# Substitutions in an antibody Fv against a Bacillales spore coat protein

The target was a spore coat protein from Bacillales.

Target sequence: MNHNKDYDRDHDREDTLHTGGLQDVLKQAYEVEDELMRQYMITAERIHDNPELKDRLLNFAQGNAKRTRQLQDELKQL

Starting Fv, with the heavy chain (HC) and light chain (LC) each numbered sequentially: VH: QVQLVQSGAEVKKPGASVKVSCKASGYDIRASTINWVRQAPGQGLEWMGWIIVLDGATNYAQKVQGRVTMTADTSTSTAYMDLRSLRSDDTAVYYCARGDGPNPYNPMDVWGQGTTVTVSS VL: DIVMTQTPLSLSVTPGQPASISCKSSQSLYDIALGTLLYWYLQKPGQPPQLLIYKASNRASGVPDRFSGSGSGTDFTLKISRVEAEDVGIYYCMQNRDTPITFGQGTKVEIK

Predicted structure:
């Protein structure tokens, strides 16, 4: 069971993310994706004798890089 | 040391194509965005586009959209800019320039030496 | 497209004197995730451009502290506190807020 969910908020407008709050959430997501991308790329550069793992980490970084661009696009439109 | 070394000068006739190479050394080319910037004689700098080497995503300036292809070959650590249907106003020095990482917003911190392309009839 | 306008286009400076170059953009260069996406480059005679300042005010590695950048929004300035002979060349501002990436027209700095 997921004990961390909070669904009981009486459906009012204070639970709605307005532009400023939405910008903060998407900016935080961008920062997380960017940091993961950097960590995967740094780690991959230290791998010399396991090309499969190196390629897997670079594939992870590729996904992070695509999502940072998508998040950036959303932030520009807010 | 991080370095970008470009292919040699080219002389072309209008309507031809040119493919300029940009070889990266001192780092993994996948950890970069490669920009292409040109400079016509006596003129300023004009951005042509970039390629994010990690995933192959590209963005081209509208002025050259449809005539340019930017690629990278990670096995040879080389980026390429192919400009087709050349016109006399494509005469310029063409630079490749690295942005650190797959983030196209990072500054162009390392530049190649430039490749002179002359288009004359 | 964001238009970048530099003034002056040419600057003749006595060695040891200060120099100041203005760059104005047609739109704000502020990005909520990345800050101010304004950059300064120097192209010395016969050389490719080299990065001086990133994100309006940060000196690139190896750039002397006589170079400083300032400004925000649409108005930016590059200052050289004491111009030296090695500072001769063409200075460009560049924005990377939106594609296409665009440069100012350049400011030629000479020693008189």
């Amino acid at each position: 069971m997921n004990h961390n969910k909070d669904y009981d908020r009486d459906h009012d407008r204070e639970d709605t993310l307005h532009t400023g709050g939405l910008q903060d959430v998407l900016k935080q997501a961008y920062e997380v994706e960017d940091e993961l991308m950097r960590q995967y790329m740094i780690t991959a550069e230290r791998i010399h004798d396991n090309p499969e793992l190196k390629d897997r980490l670079l594939n992870f970084a590729q996904g992070n890089a695509k999502r940072t661009r998508q998040l950036q696009d959303e932030l520009k439109q807010l | 040391q991080v370095q970008l070394v470009q292919s040699g000068a080219e002389v072309k006739k209008p309507g031809a194509s040119v493919k300029v190479s940009c070889k990266a050394s001192g780092y993994d080319i996948r950890a970069s965005t490669i920009n292409w910037v040109r400079q016509a004689p006596g003129q300023g700098l004009e951005w042509m586009g970039w390629i994010i080497v990690l995933d192959g995503a590209t963005n081209y300036a509208q002025k050259v959209q449809g005539r340019v292809t930017m690629t990278a070959d990670t096995s040879t650590s080389t980026a390429y800019m192919d400009l087709r249907s050349l016109r006399s106003d494509d005469t310029a020095v063409y630079y490749c320039a690295r942005g650190d990482g797959p983030n196209p917003y990072n500054p162009m911190d390392v530049w190649g030496q430039g490749t002179t392309v002359t288009v004359s009839s | 497209d964001i238009v970048m306008t530099q003034t002056p286009l040419s600057l003749s400076v006595t060695p040891g004197q200060p120099a100041s170059i203005s760059c104005k953009s047609s739109q704000s260069l502020y990005d909520i995730a990345l800050g101010t996406l304004l950059y300064w480059y120097l192209q010395k005679p016969g050389q490719p451009p080299q990065l001086l300042i990133y994100k309006a005010s940060n000196r690139a590695s190896g750039v002397p502290d006589r170079f400083s950048g300032s400004g925000s929004g649409t108005d930016f300035t590059l200052k050289i506190s004491r111009v030296e002979a090695e500072d001769v060349g063409i200075y460009y501002c560049m924005q990377n807020r939106d594609t296409p990436i665009t440069f100012g027209q350049g400011t030629k700095v000479e020693i008189k």

All structures and outcomes described here were predicted rather than measured, and may not reflect real binding.

## Trial 1

Following LC D98->Y, the Fv was predicted to bind about as tightly as the starting design. The aspartate, in CDR-L3, had formed a salt bridge with target K76, whereas the tyrosine found no lasting partner. LC L34 meanwhile gained packing against target Q72. The bridge seemed either to contribute little or to be easily offset, and the starting sequence remained the working design.

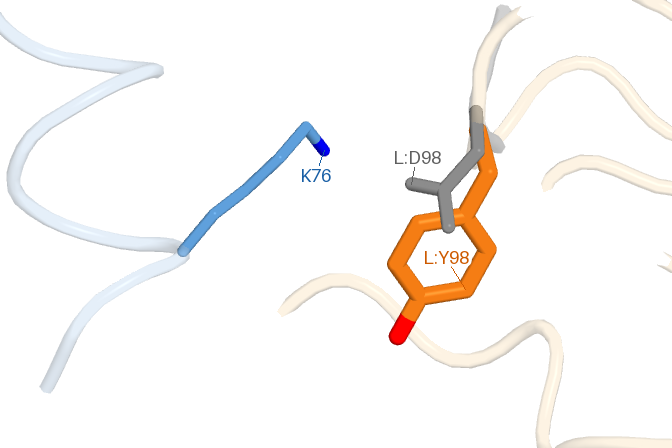
LC D98->Y beside target K76, with the old side chain in gray, the new one in orange and the target in blue. Only one of the repeated predictions is pictured each time, with dashes for its possible hydrogen bonds; the text follows the consensus of the predictions, so the two can differ.

## Trial 2

Modelling indicated that HC R30->V + HC I52->E + HC D55->E + HC P102->L greatly weakened the interface. Previously, HC R30 had paired with target D55, HC I52 and HC D55 had engaged target R69, and HC P102 had rested on target M37, M41 and A65. The variant could not be placed reliably on the target, and with all three HC loops altered, no single substitution could be blamed.

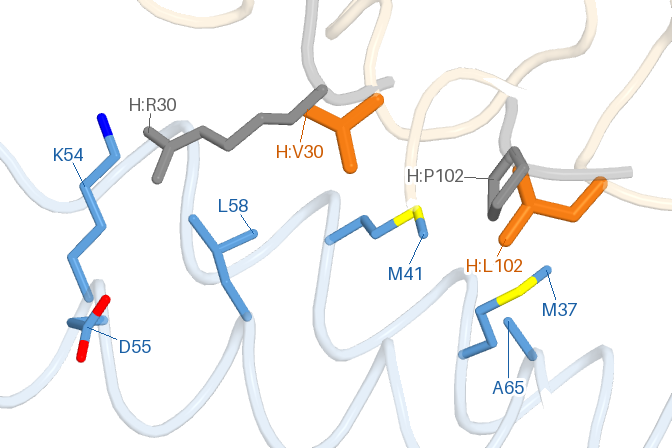
HC P102->L and HC R30->V, with target M37, M41, K54, D55, L58 and A65.

## Trial 3

With HC D55->Q, binding was expected to be severely compromised. The CDR-H2 aspartate had lain against target Q62 and K66 and formed a salt bridge with target R69. Glutamine is longer and uncharged, and no dependable binding mode emerged, suggesting that a carboxylate helped anchor the loop on this basic patch.

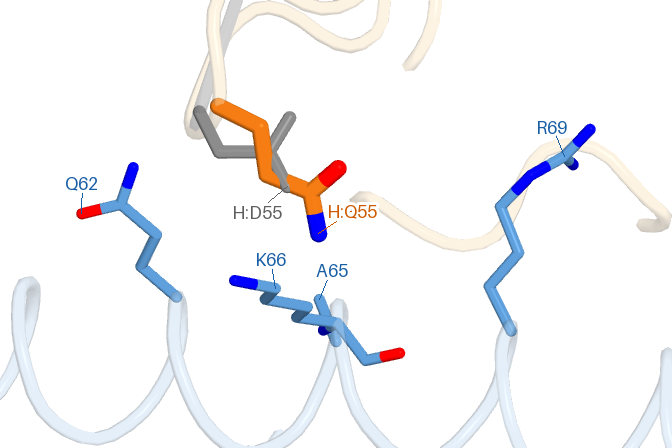
HC D55->Q, with target Q62, A65, K66 and R69.

## Trial 4

With HC G101->Y in place, the Fv was predicted to bind better. The CDR-H3 glycine had made no persistent contact, while the tyrosine lay against target M37, R38 and M41. An aromatic ring suits methionines and the aliphatic part of arginine, so it probably covered surface that had been left unused.

Elsewhere, HC A31 came to touch target M41, and HC N103 gained hydrogen bonds to target Y30 and D34. HC R30 lost its bridge to target D55, and both it and HC L54 left target L58. The variant became the working design.

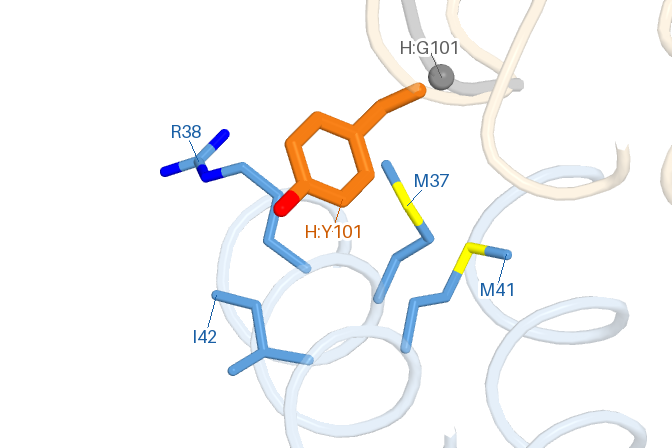
HC G101->Y, with target M37, R38, M41 and I42.

## Trial 5

Under HC D28->N + HC A57->S + HC Y101->L + LC A33->V, computed binding was worse. HC N28 and HC S57 gained hydrogen bonds to target E45 and R69 respectively, and LC V33 settled against target K27 and Y30, which the alanine had only grazed. However, HC L101 reached target R38 but neither methionine. The contact of HC A31 with target M41 also disappeared, as did hydrogen bonds from HC L54 to target Q62 and from HC N103 to target D34. Losing the ring may have outweighed the gains, although that substitution was not tested alone.

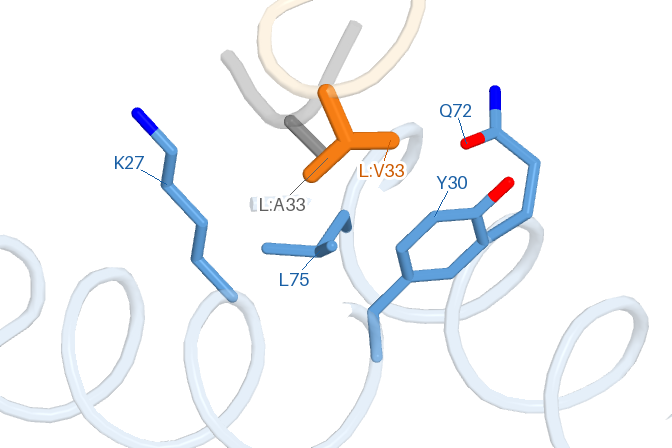
LC A33->V, with target K27, Y30, Q72 and L75.

## Trial 6

Carrying HC D55->N, the Fv was modelled as a far weaker binder than the working design. Asparagine nearly matches aspartate in size and shape but cannot form the salt bridge with target R69. That so small a change left the complex poorly defined pointed to the importance of the charge.

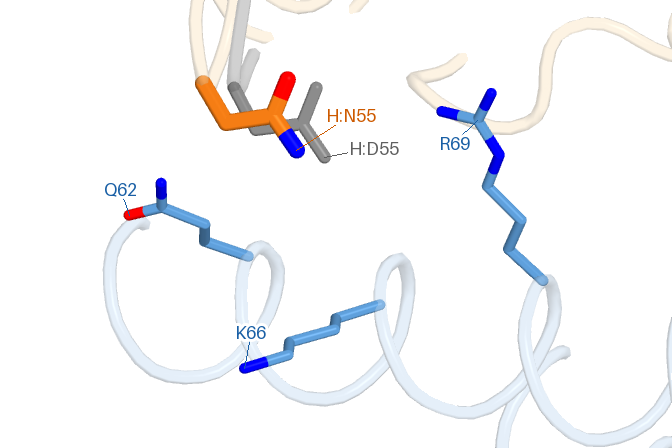
HC D55->N, with target Q62, K66 and R69.

## Trial 7

Following HC D28->L + HC I52->L + HC L54->V + HC D55->F, the Fv was expected to bind much less tightly. HC D28 had touched target E45, HC L54 had fitted against target M41, A61 and Q62, and HC I52 and HC D55 had held target R69. No convincing arrangement replaced these contacts. Removing HC D55 may have been enough to explain this, so the other substitutions could not be judged.

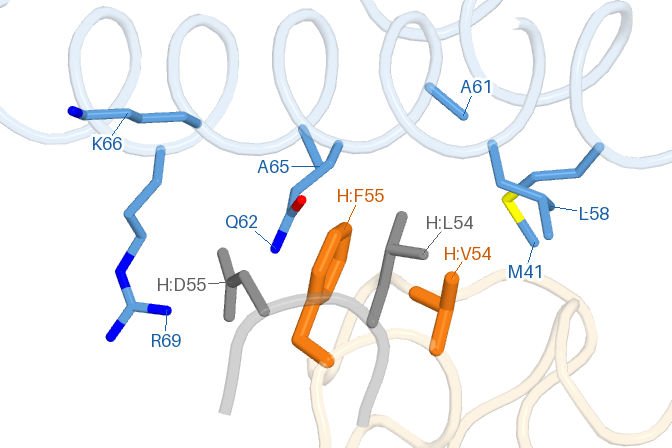
HC D55->F and HC L54->V, with target residues including M41, A61, Q62, K66 and R69.

## Trial 8

The model indicated that HC A31->R strengthened the interface. In CDR-H1, the alanine's contact with target M41 gave way to a salt bridge between the arginine and target E45. A long, positively charged side chain probably suited this position because it could reach an acidic group beyond the range of a methyl. The substitution was carried forward.

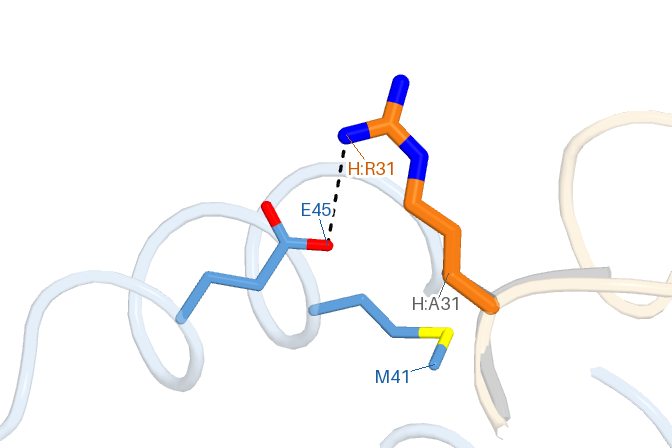
HC A31->R, with target M41 and E45.

## Trial 9

With HC N103->S, predicted binding was essentially untouched. The CDR-H3 asparagine had hydrogen-bonded to target Y30 and D34, and the shorter serine kept neither bond. A close approach between the positive charges of LC R97 and target K76 also vanished. The hydrogen bonds may have offered little net benefit, as is common when water can satisfy the same groups. The working design kept its asparagine.

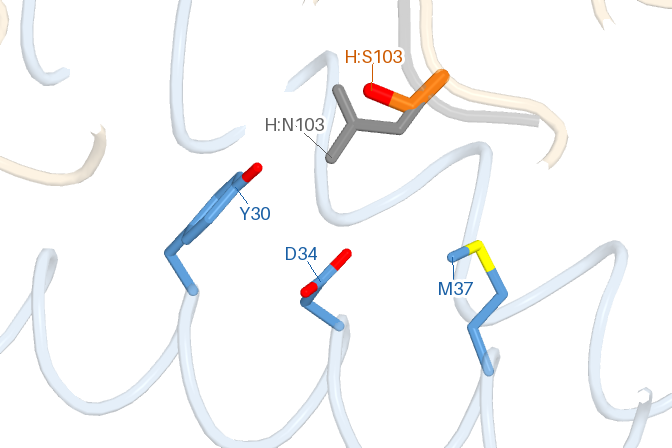
HC N103->S, with target Y30, D34 and M37.

## Trial 10

With HC P102->G in place, the Fv was computed to bind far worse. The proline had sat on a nonpolar patch formed by target M37, M41 and A65, and the glycine variant had no well-defined position on the target. Glycine removes the ring's packing surface and makes the backbone more flexible, and either effect could have unsettled CDR-H3.

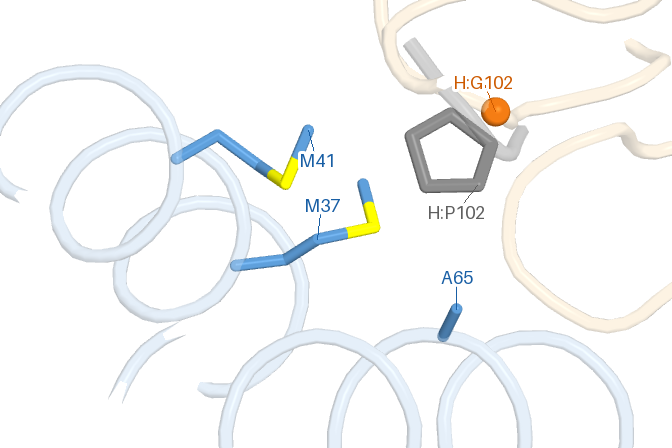
HC P102->G, with target M37, M41 and A65.

## Trial 11

Under HC R31->G + HC L54->Y + LC D31->N + LC L34->Y, modelled binding was far worse. The set removed the arginine paired with target E45 and enlarged the leucine beside target M41, A61 and Q62. It also altered two CDR-L1 residues that together contacted target Y30 and Q72. Crowding by HC Y54 was one possible cause, but the structure was too uncertain to separate the effects.

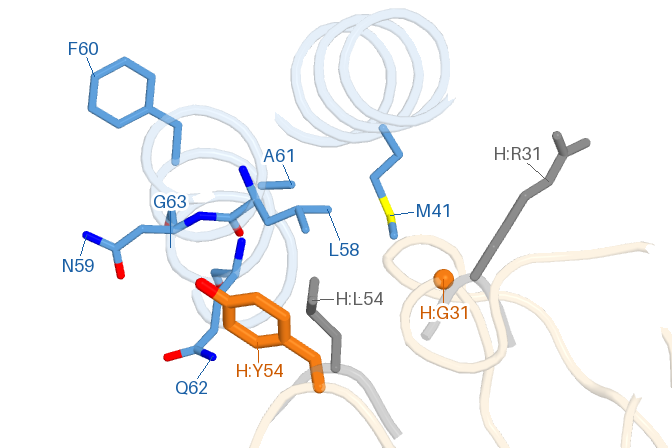
HC L54->Y and HC R31->G, superimposed on the earlier design's pose, with target residues including M41, L58, A61 and Q62.

## Trial 12

Carrying LC R97->E, the Fv was predicted to bind much like the working design. This CDR-L3 position kept its backbone hydrogen bond to target K76, and a like-charge pairing with that lysine became a salt bridge. The contacts did not explain the lack of benefit, although trial 1 had also suggested that charge pairing here mattered little. The substitution was not retained.

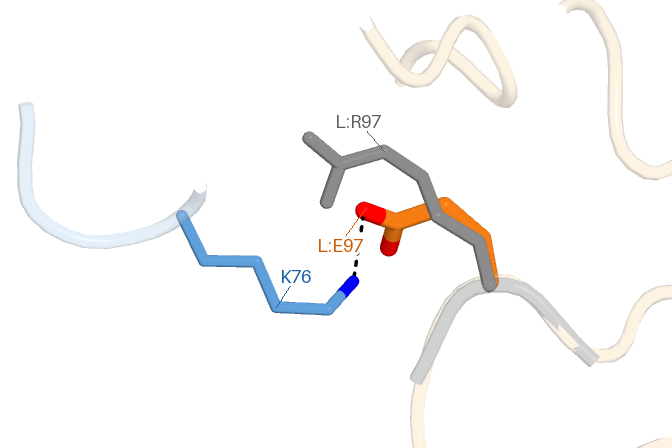
LC R97->E, with target K76.

## Trial 13

Following HC R30->T + HC D55->S + LC A33->F + LC L34->H, the Fv was expected to bind far less tightly. HC R30 had been near the like charge of target K54, and both LC residues had leaned on target Y30. The new contacts could not be established. Serine could not preserve the salt bridge to target R69, a likely cause of the decline that may have masked the other substitutions' effects.

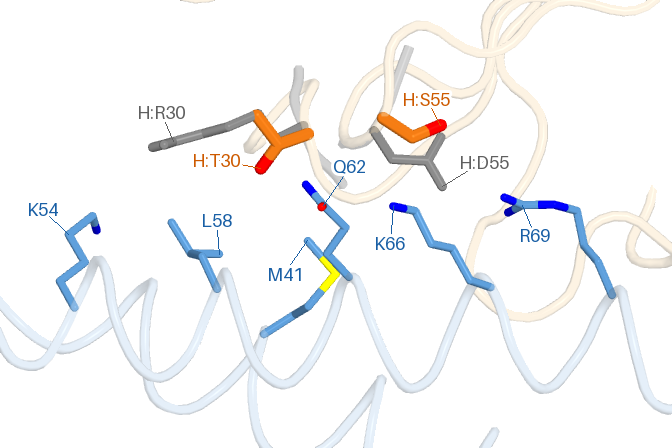
HC D55->S and HC R30->T, overlaid on the earlier design's pose, with target M41, K54, L58, Q62, K66 and R69.

## Trial 14

Modelling indicated that LC T99->V left the interface intact. Neither threonine nor the similarly shaped valine made a sustained contact from this CDR-L3 position, so exchanging a hydroxyl for a methyl presumably went unfelt by the target. The working design was unchanged.

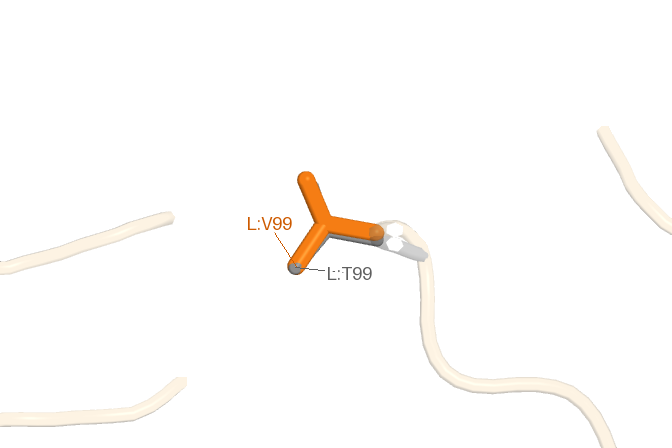
LC T99->V, with no target residue near enough to be shown.

## Trial 15

With HC D28->N + LC A33->V + LC L34->H + LC T99->V, binding was predicted to improve. HC N28 hydrogen-bonded to target E45, where the like-charged aspartate had held no stable contact. LC V33 and LC H34 both maintained packing against target Y30. The histidine added a hydrogen bond to it, which leucine's side chain cannot make, but no longer touched target Q72. LC V99 remained out of contact.

The HC contacts also shifted. HC R30 regained target L58, HC L54 reached target M37, and HC Y101 gained a hydrogen bond to target D34 while leaving target R38. HC R31 lost its bridge to target E45, and HC D55 lost its packing against target K66. The new hydrogen bonds plausibly helped, but only LC T99->V had been tested alone, with little effect, so no single substitution could be credited. All four entered the working design.

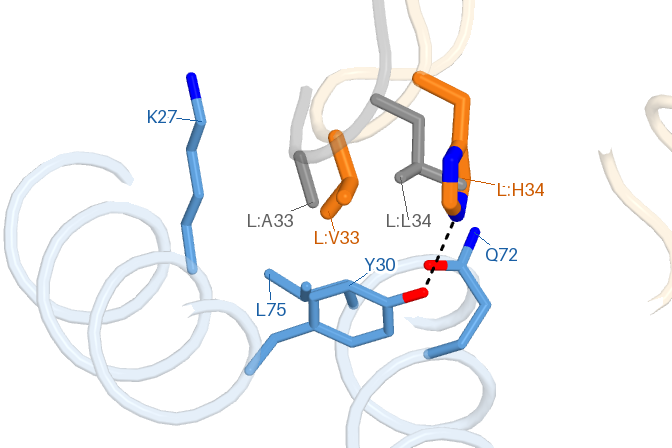
LC A33->V and LC L34->H, with target K27, Y30, Q72 and L75.

## Trial 16

Under HC D55->L, computed binding was worse. The leucine lay against target Q62, A65 and K66, and HC N28 added packing with target E45, but the salt bridge to target R69 was gone. The decline was smaller than with glutamine or asparagine, perhaps because nonpolar packing partly compensated or because the working design had since improved. The aspartate was kept.

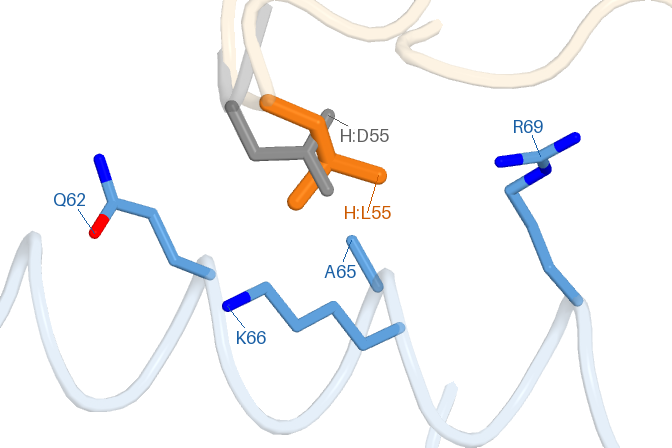
HC D55->L, with target Q62, A65, K66 and R69.

## Trial 17

Carrying HC N28->S + HC D55->R + HC N103->D + LC I32->T, the Fv was modelled as a much weaker binder than the working design. HC N28 had bonded to target E45, HC N103 had only brushed target Y30, and LC I32 had rested against target Q23 and L75. No trustworthy complex was obtained. An arginine near target K66 and R69 probably turned attraction into repulsion, although the smaller, more polar LC T32 or the other changes may have contributed.

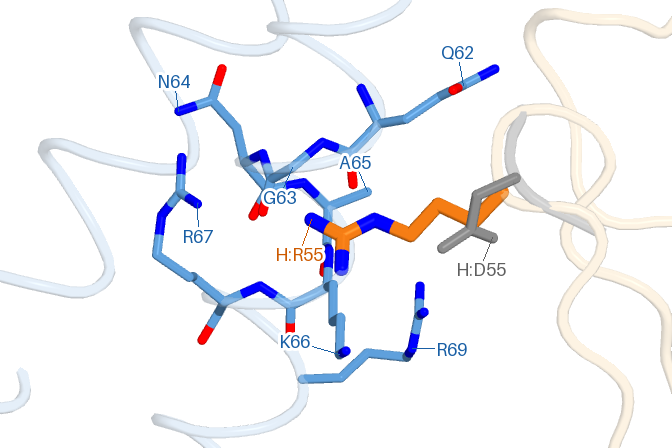
HC D55->R, placed on the earlier design's pose, with target residues including Q62, A65, K66, R67 and R69.

## Final design and target preferences

The best design came from trial 15 and was predicted to bind far better than the start, with a confidently modelled interface. It carried HC D28->N + HC A31->R + HC G101->Y + LC A33->V + LC L34->H + LC T99->V.

Final sequence: VH: QVQLVQSGAEVKKPGASVKVSCKASGYNIRRSTINWVRQAPGQGLEWMGWIIVLDGATNYAQKVQGRVTMTADTSTSTAYMDLRSLRSDDTAVYYCARGDYPNPYNPMDVWGQGTTVTVSS VL: DIVMTQTPLSLSVTPGQPASISCKSSQSLYDIVHGTLLYWYLQKPGQPPQLLIYKASNRASGVPDRFSGSGSGTDFTLKISRVEAEDVGIYYCMQNRDVPITFGQGTKVEIK

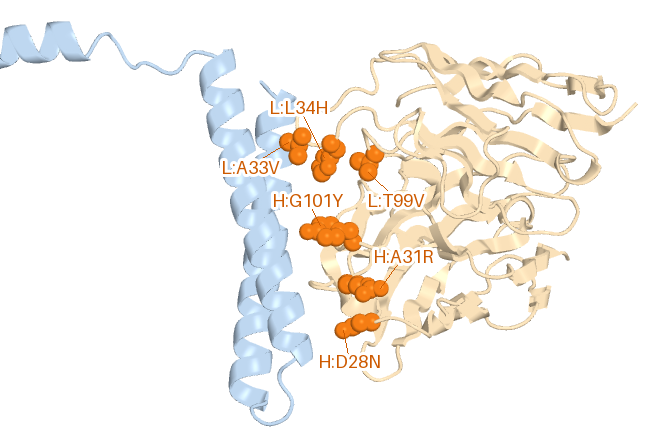
The whole final complex, with the target in pale blue, the Fv in pale orange and side chains that differ from the start as orange spheres.

The predictions favored an aspartate at HC 55 to pair with target R69, together with close packing over the helical surface around target M37 and M41. Single substitutions supported proline at HC 102 and tyrosine at HC 101 there, while HC L54 contacted the same patch but was never varied alone.

Near target E45, the predictions favored basic or neutral hydrogen-bond donors. Arginine at HC 31 helped when introduced, although asparagine at HC 28 held that contact in the final design. In CDR-L1, the preferred design set valine and histidine at LC 33 and 34 against target Y30, and kept LC I32 against target L75 and LC D31 bonded to target Q72. The evidence for these LC positions and HC 28 came only from contacts and combined substitutions.

The changes to avoid were replacement of HC D55, even by a similar amide, and glycine at HC 102. Adjusting charge pairs around target K76, or the side chains at HC 103 and LC 99, made little predicted difference.